User: The target is a DUF3291 domain-containing protein from Paracoccaceae: MFIAVIGGLRVRSALRAPEFFFLTMGSLVQARRAEGVLHASVFPATEGFFSLSVWDSPASMKRYAQSGAHKRAMIRSGRVAVVFPFHHFPCTAIPTQQAALQMWREREALKKTP
The starting minibinder is: MKKFNSKKDKKLLKGFDIMLKDLGLDKVLSEEEKAKLLKKVIKFMRENPEIKEDVKAQFNDYSEEEKEILKLLFEEVKK

Predicted starting complex, target first:
């Protein structure tokens, strides 16, 4: 049983694009090399810019999220972007970017509807 | 904005497009927008030397193709 993580952001202005580039590249490169990663990618959508990663265990995901370039990116991201909540879900296969985005949208919609 | 006309400039811009593809940005930016972003990225690295150190710390995590592109980027930043 794998765990998929979907999150995203909207860059505050075009002037922040170079900082966004480096923060995102650093996180992506770290993820591609991280122990237990099965997939890491980023993509644009209507709401903003999203990341999808898939991990062989929650422990692998947590180690990645709490260290290195990703930790630095999370600390700095509020300065450059409005950061959306992350959502995670169990999976048996790597979801498509669109399937993961749909899951994120559904969970965000549930927060607004009691 | 200065055009990228040399053989190294063209290789750097082509390599930058590979990194933009990794970020899903290759399809949303025109060629002109990509060149403008590259110039802003170079300027940002010149103004923020800690970014160069962050990239160096992760250098072995990049693919061989990405490493070559990063070397070209570092050379351009020195100018």
């Amino acid at each position: 049983m794998f765990i998929a993580v979907i999150g995203g952001l909207r860059v505050r202005s075009a002037l922040r694009a170079p900082e966004f580039f480096f923060l995102t590249m650093g996180s992506l490169v770290q993820a591609r090399r991280a122990e237990g990663v099965l997939h890491a990618s980023v993509f644009p959508a209507t709401e903003g810019f999203f990341s999808l990663s898939v991990w062989d265990s929650p422990a692998s995901m947590k180690r990645y999220a709490q260290s290195g370039a990703h930790k630095r990116a999370m600390i700095r991201s509020g300065r450059v972007a409005v950061v959306f909540p992350f959502h995670h879900f169990p999976c048996t296969a790597i979801p498509t970017q669109q399937a993961a985005l749909q899951m994120w949208r559904e969970r965000e919609a549930l927060k607004k509807t009691p | 904005m200065k055009k990228f006309n040399s053989k190294k400039d063209k290789k750097l811009l082509k390599g930058f497009d590979i990194m933009l593809k990794d970020l899903g940005l290759d399809k949303v930016l025109s060629e002109e927008e990509k060149a403008k972003l590259l110039k802003k990225v170079i300027k940002f690295m010149r103004e923020n030397p800690e970014i160069k150190e962050d990239v160096k710390a992760q250098f072995n995590d990049y693919s061989e193709e990405e490493k070559e592109i990063l070397k070209l980027l570092f050379e351009e930043v020195k100018k």
Where do they meet?

Model: The binder's helices cover a hydrophobic patch around target Pro18, Phe21, Phe22 and Met25, bordered by Arg32, Arg33 and Arg76. All structures and outcomes here are computed, not measured.

User: Would mutating methionine 45 to lysine, aspartate 54 to serine and glutamate 66 to aspartate weaken or strengthen predicted binding? The originals touch target Phe22, Arg76 and Arg32, respectively.

Model: Weaken it greatly, most likely. No reliable pose emerges. Charge beside Phe22 or disrupted salt bridges could be responsible.

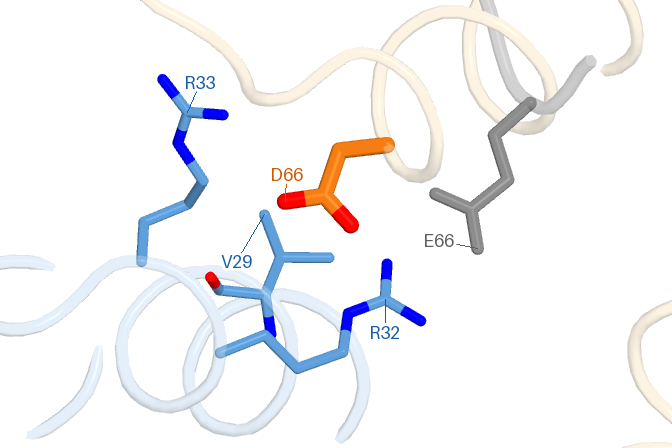
Glutamate 66 to aspartate, overlaid on the earlier pose, with the old side chain gray, the new orange, and target Val29, Arg32 and Arg33 blue. These views use one predicted model apiece and draw its polar contacts as dashes; the text counts only contacts that most of the models share.

User: Tighter or looser after leucine 70 to tyrosine, in helix 4, where leucine makes no lasting contact?

Model: Looser, the prediction says. Tyrosine reaches target Phe22, but binder Glu66 loses its salt bridge to target Arg32, perhaps because the ring displaces the helix.

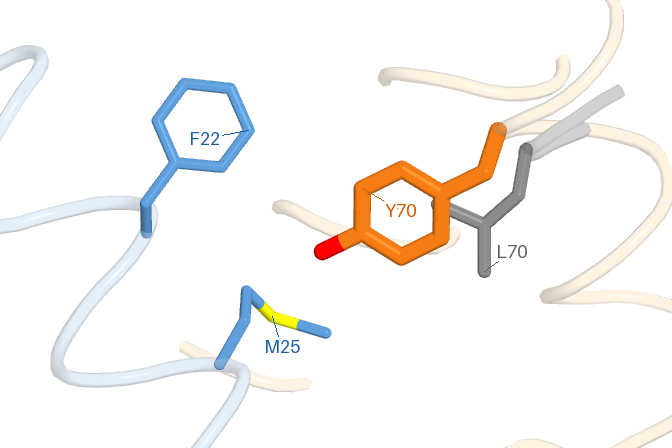
Leucine 70 to tyrosine, near target Phe22 and Met25.

User: Predict the consequence of leucine 23 to proline, leucine 37 to methionine and aspartate 54 to serine. Leu23 nestles among target Phe21, Thr24, Met25 and Val42; the others graze target Ala17 and pair with Arg76.

Model: Probably far weaker engagement, with no dependable pose. Proline may distort helix 1, though its effect isn't isolated.

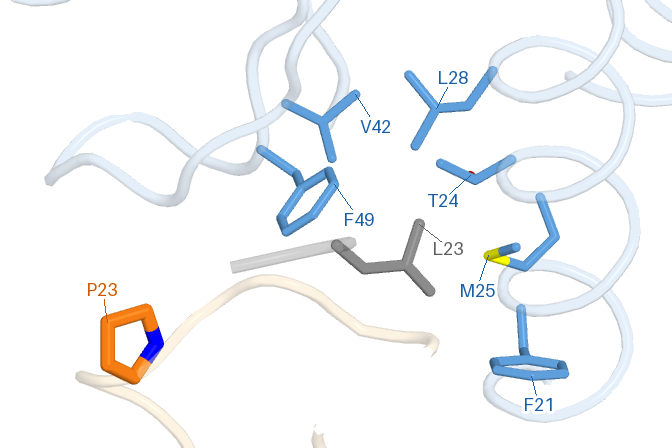
Leucine 23 to proline, overlaid on the earlier pose, near target Phe21, Met25 and Val42.

User: Binder Leu25, in a loop, rests against target Phe49. Is the leucine 25 to lysine variant predicted to bind weaker than the running best, or stronger?

Model: Much weaker, most likely. The binder cannot be placed confidently, suggesting that this aromatic surface tolerates charge poorly.

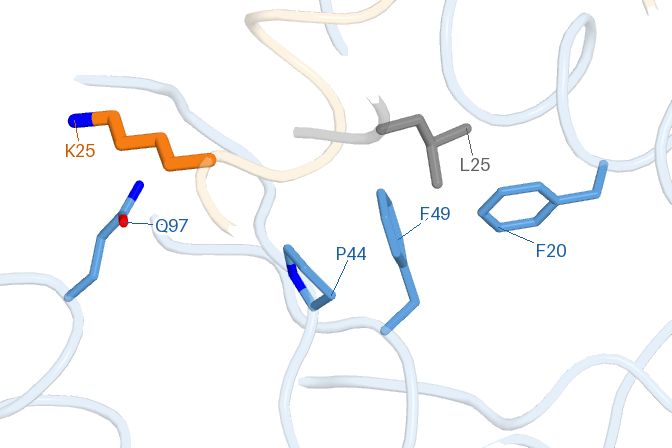
Leucine 25 to lysine, overlaid on the earlier pose, near target Pro44 and Phe49.

User: Tighter or looser after leucine 23 to valine, methionine 45 to isoleucine and glutamate 66 to aspartate? The originals meet the target's Phe21 pocket, Phe22 and Arg32.

Model: Looser, by prediction. Both hydrophobic replacements keep their partners and binder Leu37 gains target Pro18, but the salt bridge disappears. Aspartate may be too short.

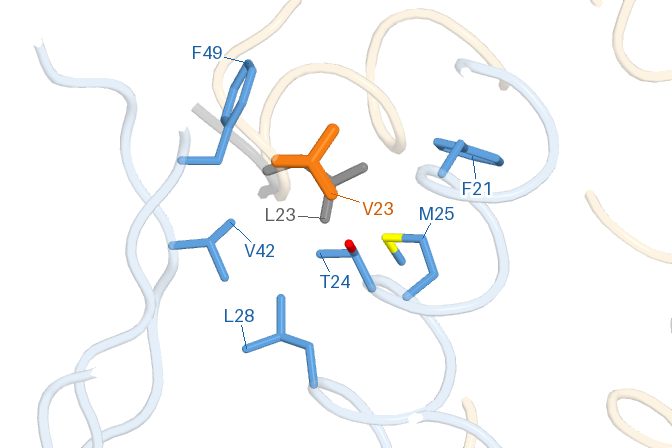
Leucine 23 to valine, near target Phe21, Met25 and Val42.

User: Predict the effect of leucine 25 to asparagine and valine 55 to alanine, where the originals touch target Phe49 and Phe22.

Model: Probably much weaker engagement, without a trustworthy pose. Both mutations plausibly strip hydrophobic cover from aromatic rings.

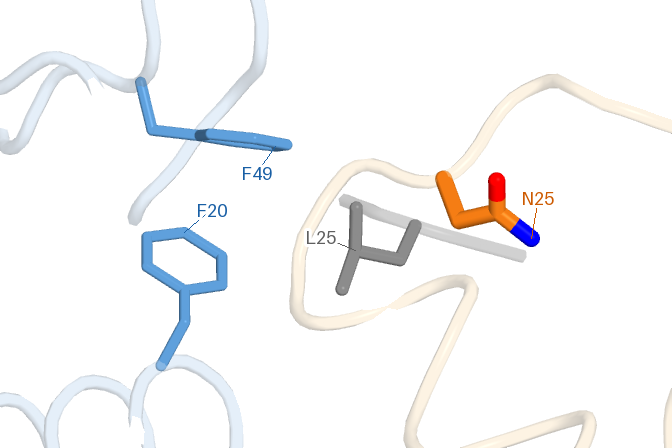
Leucine 25 to asparagine, near target Phe20 and Phe49.

User: Would methionine 1 to glycine, at a terminus without stable target contacts, weaken or strengthen modelled binding?

Model: Strengthen it, most likely, so this becomes the running best. Glycine makes no stable contact either, leaving the gain unexplained.

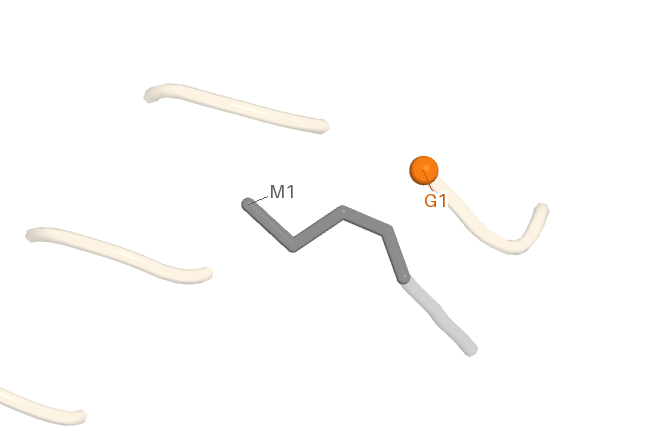
Methionine 1 to glycine, with no target residue nearby.

User: Tighter or looser after lysine 3 to asparagine, another loop position off the interface?

Model: Neither, really, in the prediction. Asparagine also stays clear of the target and isn't kept.

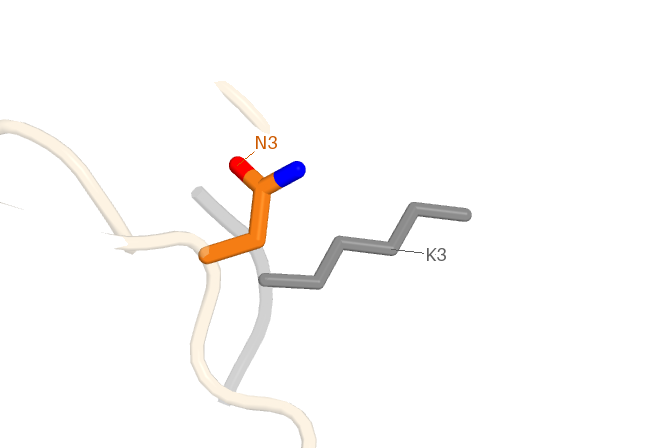
Lysine 3 to asparagine, with no target residue nearby.

User: Predict the consequence of glutamate 33 to aspartate, in helix 2, where glutamate has no regular target partner.

Model: Probably no change in engagement. Aspartate preserves the charge and finds no partner either, so the running best stands.

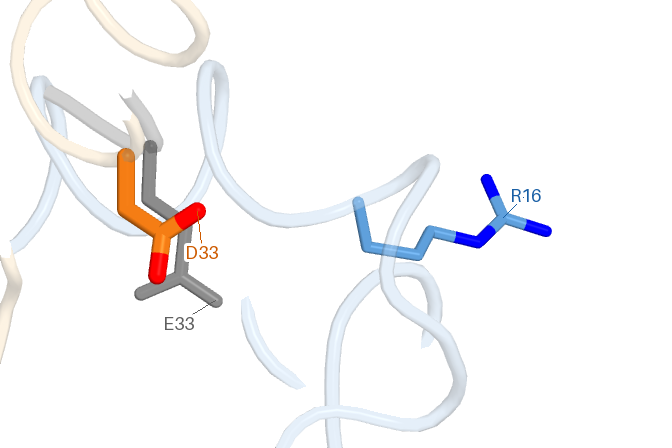
Glutamate 33 to aspartate, near target Arg16.

User: Would leucine 25 to alanine, at the contact with target Phe49, make predicted binding weaker or stronger?

Model: Weaker, most likely. The contact vanishes, so being nonpolar seems insufficient without leucine's reach.

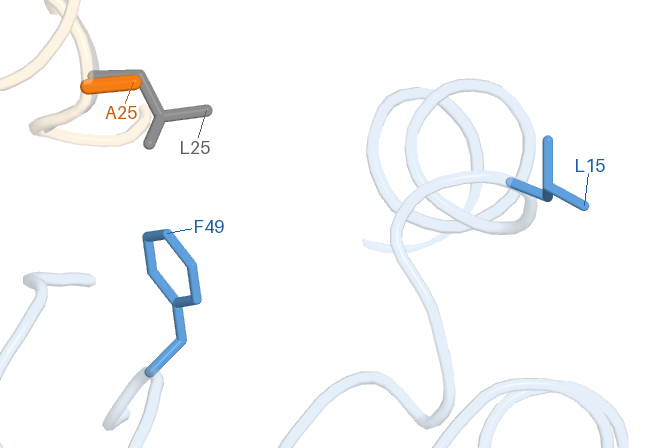
Leucine 25 to alanine, near target Leu15 and Phe49.

User: Tighter or looser after leucine 23 to tyrosine, glutamate 50 to methionine and glutamate 66 to serine? Leu23 occupies the target's Phe21 pocket, Glu50 lacks a steady partner, and Glu66 pairs with target Arg32.

Model: Far looser is the expectation, and the pose is uncertain. Tyrosine may crowd the pocket, while serine cannot form a salt bridge.

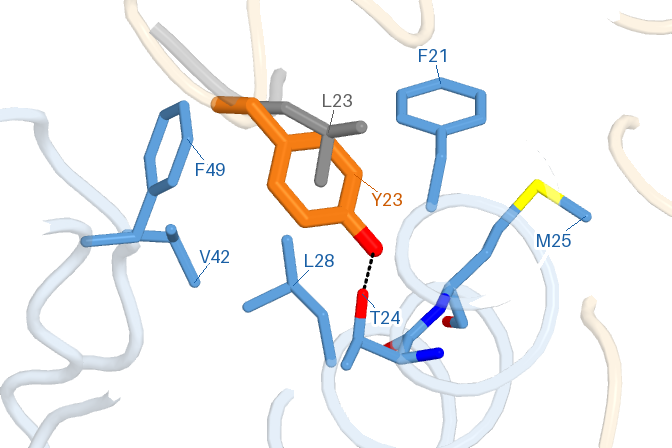
Leucine 23 to tyrosine, near target Phe21, Met25 and Val42.

User: Predict the effect of asparagine 60 to glutamate and tyrosine 62 to valine. The asparagine brushes target Arg33; the tyrosine leans on target Val29.

Model: Probably far weaker engagement, with no convincing pose. Losing the ring's packing may matter, but either mutation could be responsible.

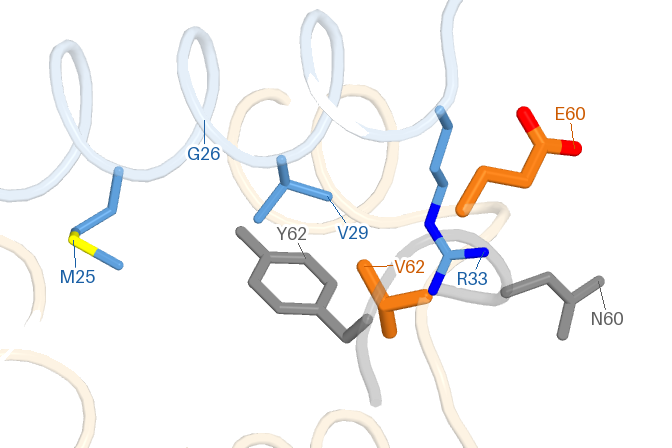
Tyrosine 62 to valine and asparagine 60 to glutamate, near target Val29 and Arg33.

User: Would phenylalanine 44 to leucine, glutamine 58 to tryptophan and aspartate 61 to serine be expected to weaken or strengthen binding? Phe44 covers target Pro18, Glu19 and Phe22, Gln58 hydrogen-bonds to target Gly26's backbone, and Asp61 touches target Val29 and Arg33.

Model: Weaken it sharply, most likely. Tryptophan spreads from target Phe21 to Val29 but forfeits the hydrogen bond. Leucine loses target Phe22, serine loses Arg33, and binder Tyr62 and Glu66 lose their partners. Extra packing, here and elsewhere, apparently cannot compensate.

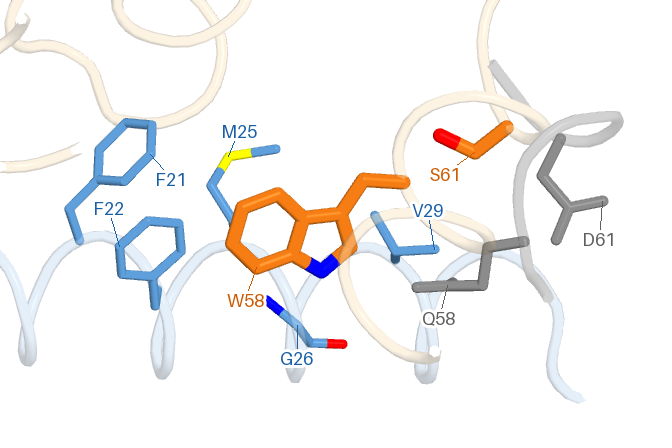
Glutamine 58 to tryptophan and aspartate 61 to serine, near target Gly26 and Val29, with the old binder overlaid on the new pose.

User: Tighter or looser after aspartate 22 to proline and valine 41 to leucine? Asp22 pairs with target Arg32; Val41 touches target Pro18, Phe21 and Phe22.

Model: Tighter, as modelled, and both carry forward. Proline trades the salt bridge for packing against target Met25, while binder Met19 eases off target Phe21. Leucine keeps valine's partners and may fill the space better, though neither mutation is tested alone.

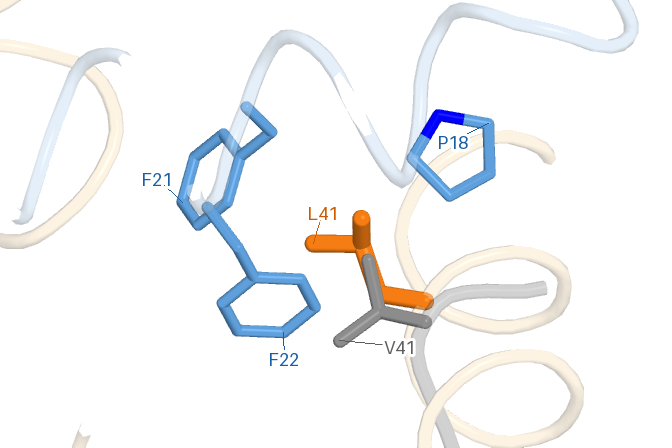
Valine 41 to leucine, near target Pro18, Phe21 and Phe22.

User: Predict the consequence of methionine 19 to tryptophan, isoleucine 51 to valine and glutamine 58 to aspartate. Met19 skims target Phe21 and Met25, Ile51 meets target Phe22, and Gln58 holds target Gly26 and Val29.

Model: Probably much weaker engagement, in a different pose. Tryptophan lands on target Pro18 and Phe22, valine on Val11, Ala14 and Ala17, and aspartate on Ser13 and Leu15. Together they seem incompatible with the original fit.

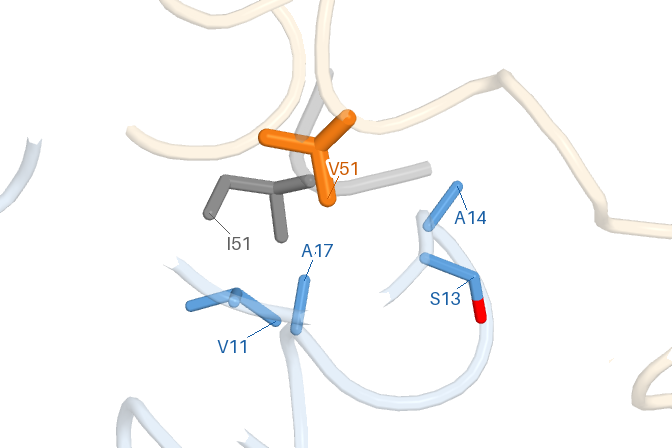
Isoleucine 51 to valine, near target Val11, Ala14 and Ala17, with the old binder overlaid on the new pose.

User: Would proline 22 to valine, phenylalanine 44 to tyrosine and glutamate 66 to aspartate weaken or strengthen computed binding? The originals meet target Met25, the Pro18–Glu19–Phe22 patch and Arg32, respectively.

Model: Weaken it greatly, most likely. Valine keeps target Met25, tyrosine hydrogen-bonds to Glu19 but leaves Phe22, and aspartate loses Arg32. Those losses may outweigh new packing elsewhere.

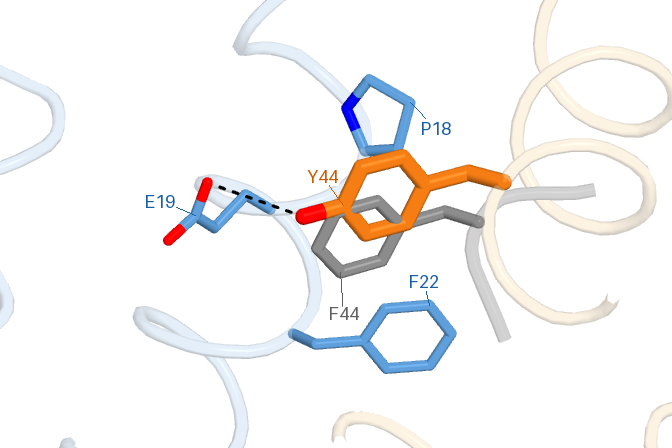
Phenylalanine 44 to tyrosine, near target Pro18, Glu19 and Phe22.

User: Tighter or looser after lysine 40 to glycine, aspartate 54 to glutamate and isoleucine 69 to valine? Lys40 grazes target Ala14 and Pro18, Asp54 now just brushes target Arg72, and Ile69 has no lasting contact.

Model: Tighter, the prediction says, and all three are kept. Glutamate forms salt bridges with target Arg72 and Arg76, and binder Leu37 settles against target Ala17. Glycine only skims target Pro18, and valine stays unengaged. Glutamate's longer reach is a plausible cause, but it isn't isolated.

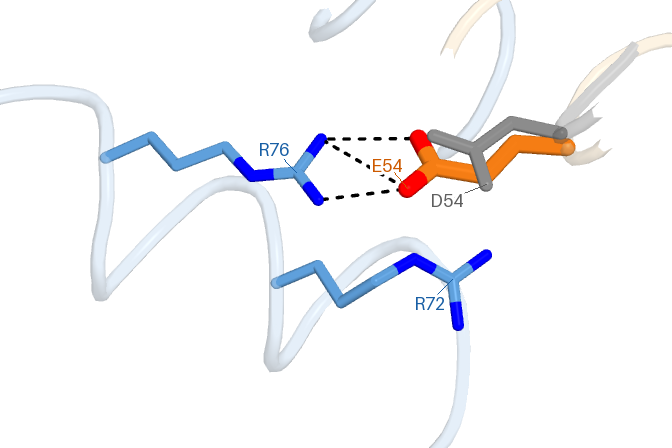
Aspartate 54 to glutamate, near target Arg72 and Arg76.

User: Which design is best overall?

Model: That variant, predicted to bind far better than the start: GKKFNSKKDKKLLKGFDIMLKPLGLDKVLSEEEKAKLLKGLIKFMRENPEIKEEVKAQFNDYSEEEKEVLKLLFEEVKK
It carries methionine 1 to glycine, aspartate 22 to proline, lysine 40 to glycine, valine 41 to leucine, aspartate 54 to glutamate and isoleucine 69 to valine.

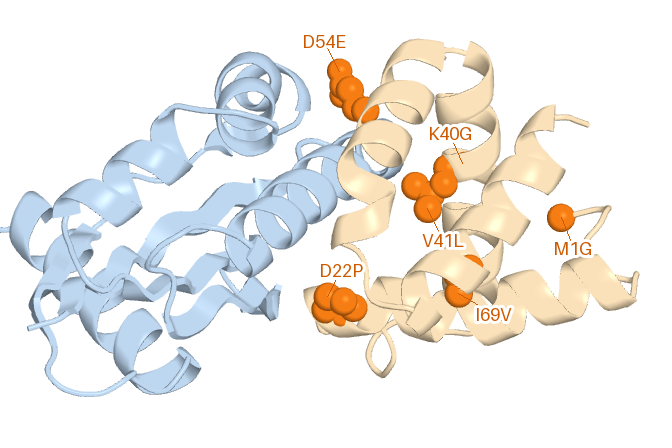
The final complex, with the target pale blue, the binder pale orange and mutated side chains as orange spheres.

User: What does this target want from a binder?

Model: The predictions favor a hydrophobic center: binder Phe16, Met19 and Leu23 against target Phe21, and binder Leu41, Phe44, Met45, Ile51 and Val55 around target Phe22. The clearest evidence is for a large nonpolar side chain at binder position 25, reaching target Phe49.

Around that center, they favor binder Gln58 bonding to target Gly26, binder Tyr62 on target Val29, and acids facing the target's arginines: binder Glu54, Asp61 and Glu66.

They disfavor small or polar residues at binder position 25 and tyrosine at 70. Combined mutations also argue, less directly, against replacing binder Leu23, Phe44 or Gln58, or shortening Glu66.